# Editing a minibinder against a bS18 acetyltransferase

The target was [ribosomal protein bS18]-alanine N-acetyltransferase from Clostridiaceae.

Target sequence: MNLMIDITEMKPQHVNEVYSISEEAFPLPWAKDELVRETVNPNALNLVALHEGKVVGYVQCWYTLDSADIINVAVASAYKRQGVGHRLVRDLILHLKERNVENVFLEVRVSNLPAQRLYKSMGFITLSKRERYYVNGEDALVMNLQI

Starting binder: MAKKGEVVDLLNVSPELFEKLEKKEKKVPVSLPFLVILNWLFRYQNGLIEADELREYIKGQFGATVQVQELEDGSIRIRLVRDGEVIDEQILPA

Folding the sequences together gives this model.
């Protein structure tokens, strides 16, 4: 294991760092007050990856009964391709299994081949494509994992 | 078939109305919770989930129902309604 990271629940003290990562990763990031509110949402499962106490990545997930929706996954640029995203999604799936979730959905850009390979390596399969889903007109793949 | 001005529940959004929603979604930022609601509506419209799954997800996550209305000017209003009260709303412009 080359990078020492801890995966833990997203809490309000992490929000500023999560927001900074989200601004870099997404054209339309969640507002900070929205992120804070989500840390206490009982139907959310939000995790952060910590390296030496600093947030280096995060995942946001909503779930209800047997279904979940991975909303965002992002890793700080300096920490990409070091297994952070894999750890975040793997640990999220373990938590979802504990909650008796059976189906996990997500959307991913057709151009985001690294994320697609990550999800496929974890057993996600492509179910459908949403044409021109993103603001820039890019298609999304709809992927699903049965757990 | 929904007409302009008609308020419809999320499960009764026609394919035609959903197509209009998708076109507007591509033009303007859709806020949470409505982005997630539209993702789940897409899955239902395309047979990836059943009506019960959509209904249970929305009720469980929000404790509410979702109303959609195409307005006279061609804009579309999406509302979360709990106990008769609008608790969140977004209007997607014409």

Every structure and outcome here was computed by a predictive model, not measured in an assay.

## Step 1: Gly60 to Ser

Gly60, in the binder's third helix, only grazed the target's Asn43 and Thr64. Serine there was expected to enhance affinity, and this design became the reference, the best so far and the base for further edits. Ser60 hydrogen-bonded to target Thr64 and rested against Leu65, although binder Glu56 lost its own packing there. A small polar side chain probably made use of space that glycine had left empty.

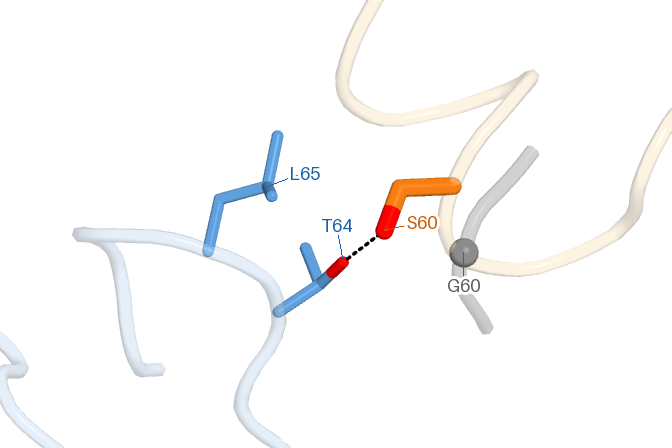
Gly60 to Ser beside target Thr64 and Leu65, with the old residue in gray, the new one in orange and the target's residues in blue. Throughout, dashed lines are the polar contacts of just the one model drawn; the text follows the consensus of the predictions, so the two can differ.

## Step 2: Lys26 to Arg, Leu32 to Met and Glu56 to Lys

Lys26, in the binder's first helix, lay against target Arg132 and Tyr133 and hydrogen-bonded to the Arg132 backbone. The loop residue Leu32 touched target Trp30, Glu38, Trp62 and Ile71, while Glu56 in the third helix skimmed target Leu65.

Predicted binding was stronger, and all three edits joined the reference. Arg26 kept the lysine's contacts, Met32 kept the leucine's except Glu38, and Lys56 settled against target Leu65. A flexible methionine may have suited the tryptophans, but this step alone could not assign credit.

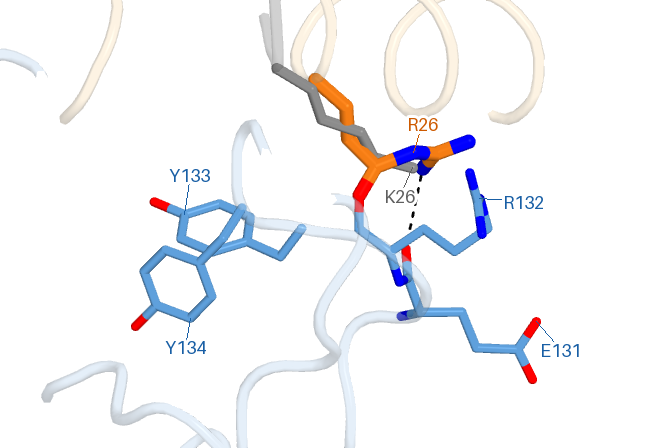
Lys26 to Arg, with target Glu131, Arg132, Tyr133 and Tyr134.

## Step 3: Arg43 to Lys

From the binder's second helix, Arg43 formed salt bridges with target Asp69 and Glu107 and leaned on Phe105. The swap was predicted to be damaging, so arginine stayed. Lysine held on to Asp69 and Phe105 but lost Glu107. Positive charge alone was apparently not enough: arginine's broad guanidinium group can span neighbouring carboxylates more easily than lysine's amine.

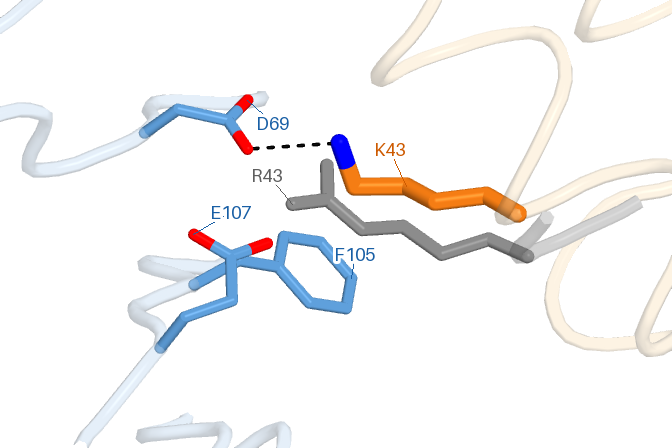
Arg43 to Lys, with target Asp69, Phe105 and Glu107.

## Step 4: Tyr57 to Gln

Tyr57, in the binder's third helix, lay across target Thr64, Leu65 and Ser67 and hydrogen-bonded to Asp66. With glutamine, predicted binding was far weaker, and the edit was dropped. Gln57 preserved the hydrogen bond but none of the packing, which suggested that the ring supplied much of this position's value.

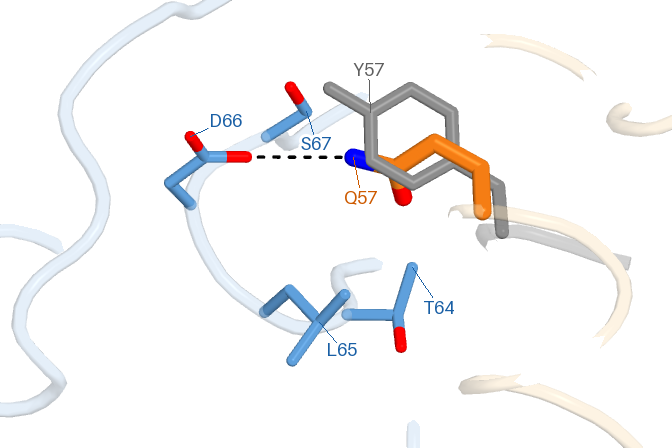
Tyr57 to Gln, with target Thr64, Leu65, Asp66 and Ser67.

## Step 5: Gln61 to Ala

One turn along the same helix, Gln61 touched the target's Asn43 and Trp62. Trimming it to alanine was predicted to be advantageous, and the edit was carried forward. Ala61 kept only the Trp62 contact, while binder Met32 gained one with target Glu38. The contacts did not clearly explain the gain, though a small nonpolar residue may have fitted more easily beside the tryptophan.

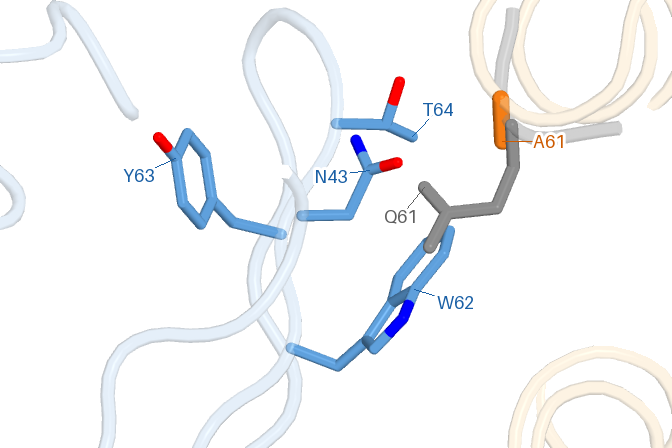
Gln61 to Ala, with target Asn43, Trp62, Tyr63 and Thr64.

## Step 6: Pro29 to Ile, Ser31 to Thr and Phe62 to Asp

In the binder's loop, Pro29 rested on target Leu28 and Ser31 brushed target Glu34. In its third helix, Phe62 met the target's Trp62. Together the edits were expected to reduce affinity, and none was kept.

Ile29 added a contact with target Trp30 and Thr31 changed little, but Asp62 found no stable partner and binder Ala61 also lost Trp62. Replacing an aromatic contact with a charge was a plausible cause, though losing the proline's rigidity could also have mattered.

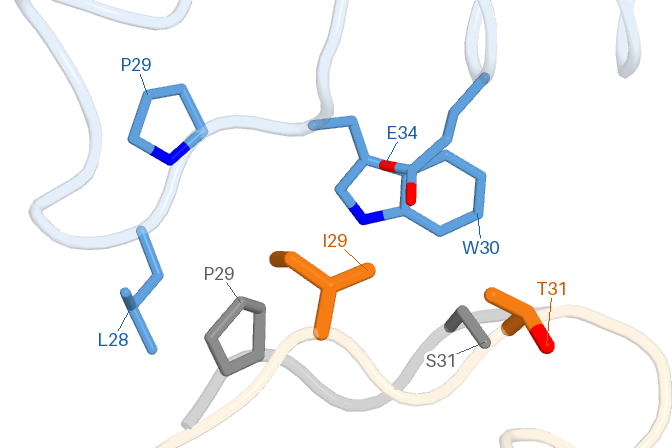
Pro29 to Ile and Ser31 to Thr, with target Leu28, Trp30 and Glu34.

## Step 7: Val36 to Arg

Val36, in the binder's second helix, sat against target Trp62. Arginine weakened predicted binding and was not retained. It still touched Trp62 and added a hydrogen bond to target Thr64, but binder Met32, Leu35 and Asn39 lost contacts with target Glu38, Ile71 and Asp69, respectively. The long, charged side chain probably unsettled its neighbours.

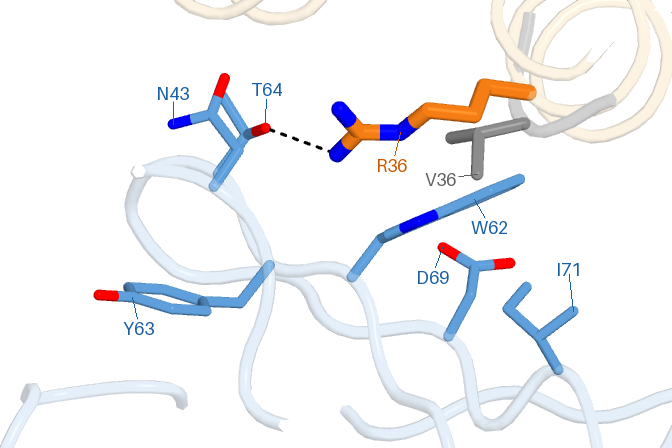
Val36 to Arg, with target residues including Trp62, Thr64, Asp69 and Ile71.

## Step 8: Tyr57 to Phe

This edit removed the hydroxyl from binder Tyr57, which contacted the target from Thr64 to Ser67. It was expected to reduce affinity, so tyrosine remained. Phe57 made no hydrogen bond to target Asp66 and packed against Trp62 and Thr64, both of which binder Trp40 lost. Taken with the glutamine result, this suggested that the site favored both a ring and a polar group to position it.

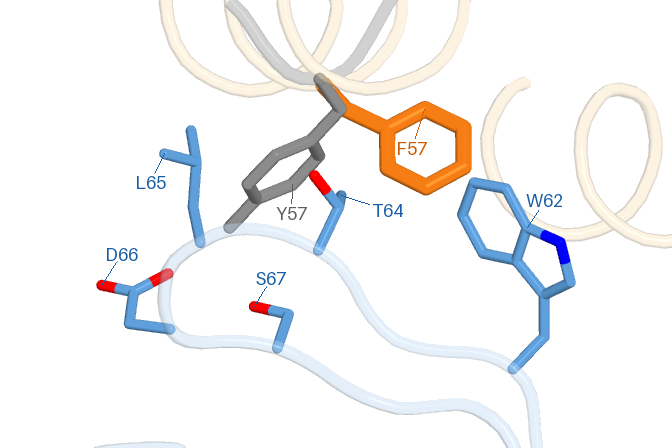
Tyr57 to Phe, with target Trp62 and Thr64 through Ser67.

## Step 9: Phe18 to Trp

Phe18, in the binder's first helix, made only glancing contact with target Arg130. Tryptophan was predicted to be tolerated, with no clear gain, and the reference stood. The larger ring came no more firmly into contact, so this position was probably peripheral. Binder Glu22 lost its salt bridge to Arg130 at no evident cost.

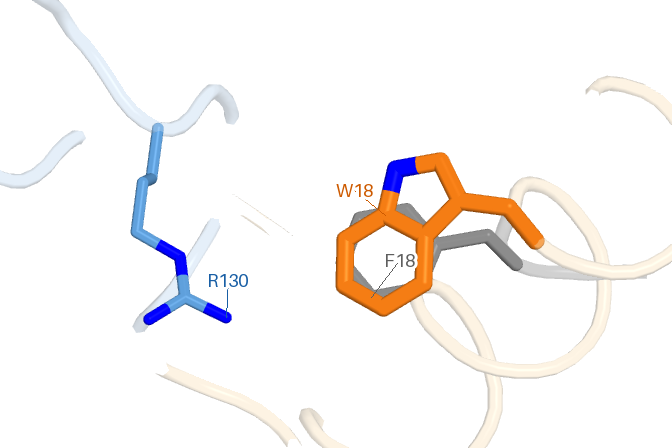
Phe18 to Trp, with target Arg130.

## Step 10: Val28 to Arg, Leu48 to Met and Tyr57 to His

In the binder's loops, Val28 scarcely reached target Leu28 and Leu48 lay on target Leu127. Tyr57 still covered target Thr64 through Ser67. The combination was predicted to be damaging and was set aside.

Arg28 and Met48 matched their predecessors' contacts, while His57 kept the hydrogen bond to target Asp66 but lost Ser67. A smaller ring covering less surface would fit the other results at position 57, but the accompanying edits could not be excluded.

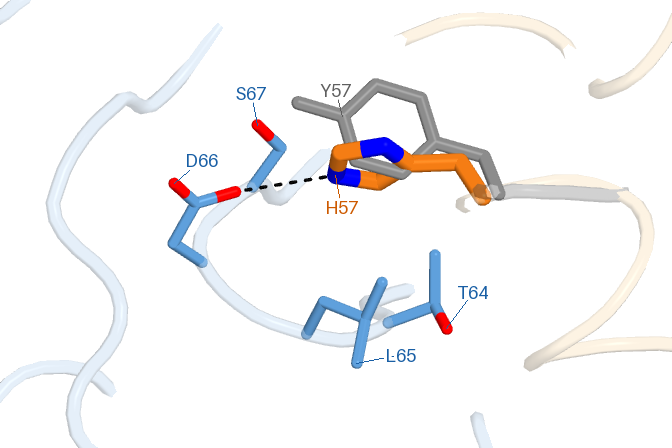
Tyr57 to His, with target Thr64, Leu65, Asp66 and Ser67.

## Step 11: Lys56 to Glu

Binder Lys56 now lay against target Leu65 and formed a salt bridge with Asp66. Restoring the original glutamate left predicted binding about the same, and the reference kept lysine. Glu56 lost the bridge and most of the packing, and binder Glu53 sat near the like-charged Asp66. The salt bridge apparently added little, as is common when water competes for charged groups.

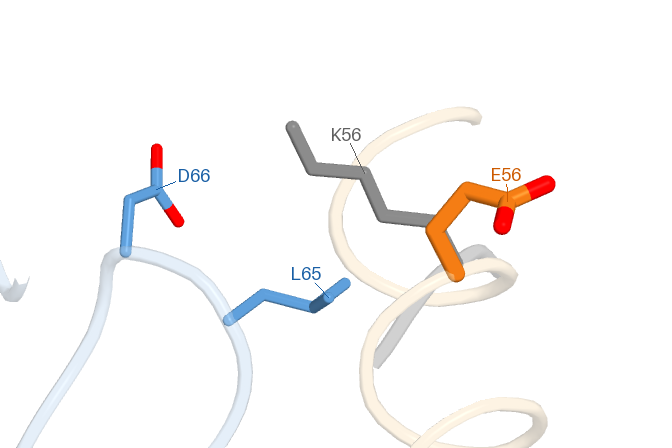
Lys56 to Glu, with target Leu65 and Asp66.

## Step 12: Ser31 to Thr

The binder's loop residue Ser31, in faint contact with target Glu34, was now edited alone. Expected affinity hardly moved, and serine stayed. Threonine made the same faint contact, which pointed to the edits at positions 29 or 62 as the likelier source of the loss in step 6.

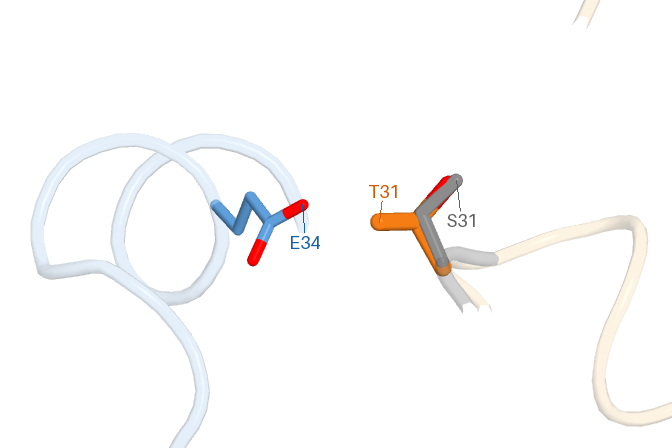
Ser31 to Thr, with target Glu34.

## Step 13: Asn39 to Gly, Lys56 to Glu and Ala61 to Leu

Asn39, in the binder's second helix, hydrogen-bonded to target Asp69 and Arg130. Lys56 engaged target Leu65 and Asp66, and Ala61 touched target Trp62. Predicted binding was much weaker with these edits, and all were discarded.

Gly39 lost the hydrogen bonds and Glu56 the salt bridge. Leu61 additionally reached target Asn43 and Thr64, while binder Trp40 lost target Trp62. Since Lys56 to Glu was neutral alone, the likely causes were glycine removing polar contacts and loosening the helix, leucine crowding the interface, or both.

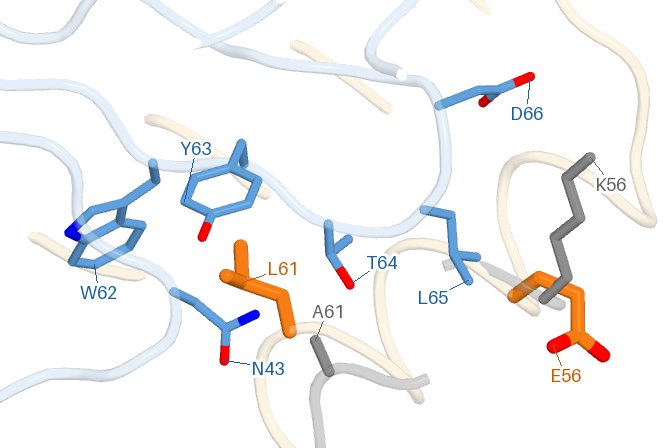
Ala61 to Leu and Lys56 to Glu, with target Asn43 and Trp62 through Asp66.

## Step 14: Met32 to Arg

Met32 reached from the binder's loop to target Trp30, Glu38 and Trp62. Arginine was expected to reduce affinity, so methionine was retained. Arg32 kept those contacts and even formed a salt bridge with Glu38, but it came close to the target's Arg37. Binder Asn39 and Trp40 also lost contacts with target Asp69 and Trp62. Repulsion and the cost of partly burying a charge probably outweighed the new bridge.

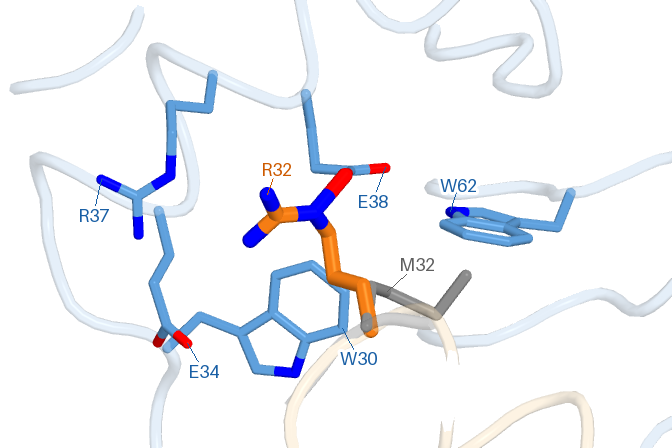
Met32 to Arg, with target Trp30, Glu34, Arg37, Glu38 and Trp62.

## Step 15: Arg26 to Lys

In the binder's first helix, Arg26 lay along target Tyr134, Val135 and the like-charged Arg132. Returning to lysine was predicted to be neutral, leaving the reference unchanged. Lys26 touched target Arg132 and Tyr133 and hydrogen-bonded to the Glu131 backbone, so either long, basic residue seemed to serve. With both reversals tolerated, Leu32 to Met became the likeliest source of the gain in step 2, although it was never tested alone.

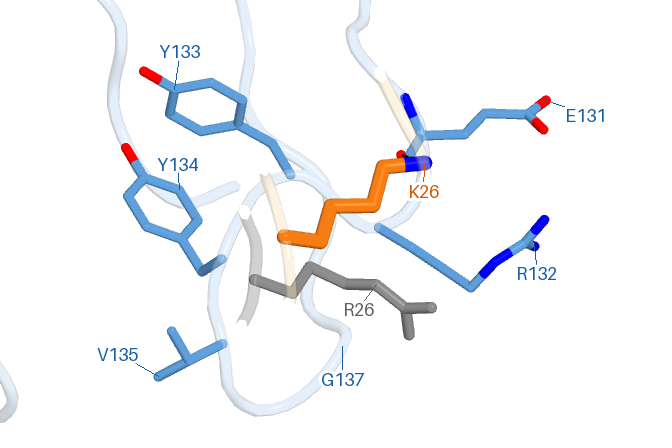
Arg26 to Lys, with target Glu131 through Val135 and Gly137.

## The final design

The best design overall came from step 5 and carried Lys26 to Arg, Leu32 to Met, Glu56 to Lys, Gly60 to Ser and Gln61 to Ala. Its predicted binding was far stronger than the starting binder's, and its interface was modelled with confidence.

Final sequence: MAKKGEVVDLLNVSPELFEKLEKKERKVPVSMPFLVILNWLFRYQNGLIEADELRKYIKSAFGATVQVQELEDGSIRIRLVRDGEVIDEQILPA

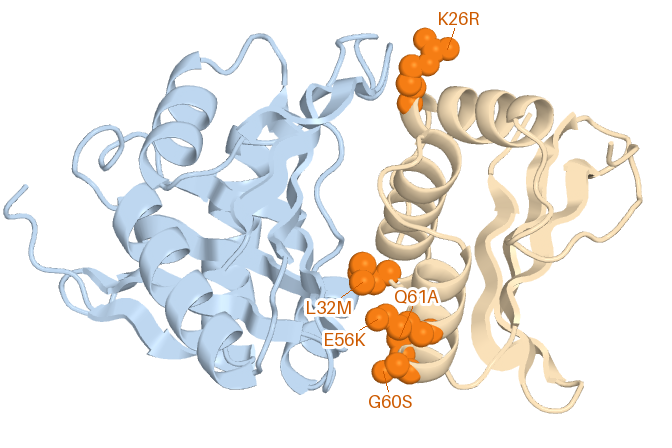
The whole final complex, with the target in pale blue, the binder in pale orange and the side chains that differ from the start as orange spheres.

## What this target wants from a binder

The predictions favored arginine at binder position 43, bridging target Asp69 and Glu107, and tyrosine at 57, combining ring packing with a hydrogen bond to target Asp66. Serine at 60 added a useful bond to target Thr64. Binder Asn39 probably belonged among these anchors, though it was only changed alongside other residues.

Around target Trp62, the favored binder residues were uncharged and closely fitted: Met32, Val36, a small Ala61 and probably an aromatic Phe62. Positions 18, 26, 31 and 56 accepted the alternatives tried.

The predictions argued against putting charge beside target Trp62, replacing binder Arg43 with lysine, or stripping binder Tyr57 of its ring or hydroxyl. The extra hydrogen bond or salt bridge made by arginine at 36 or 32 did not make up for what was lost around it.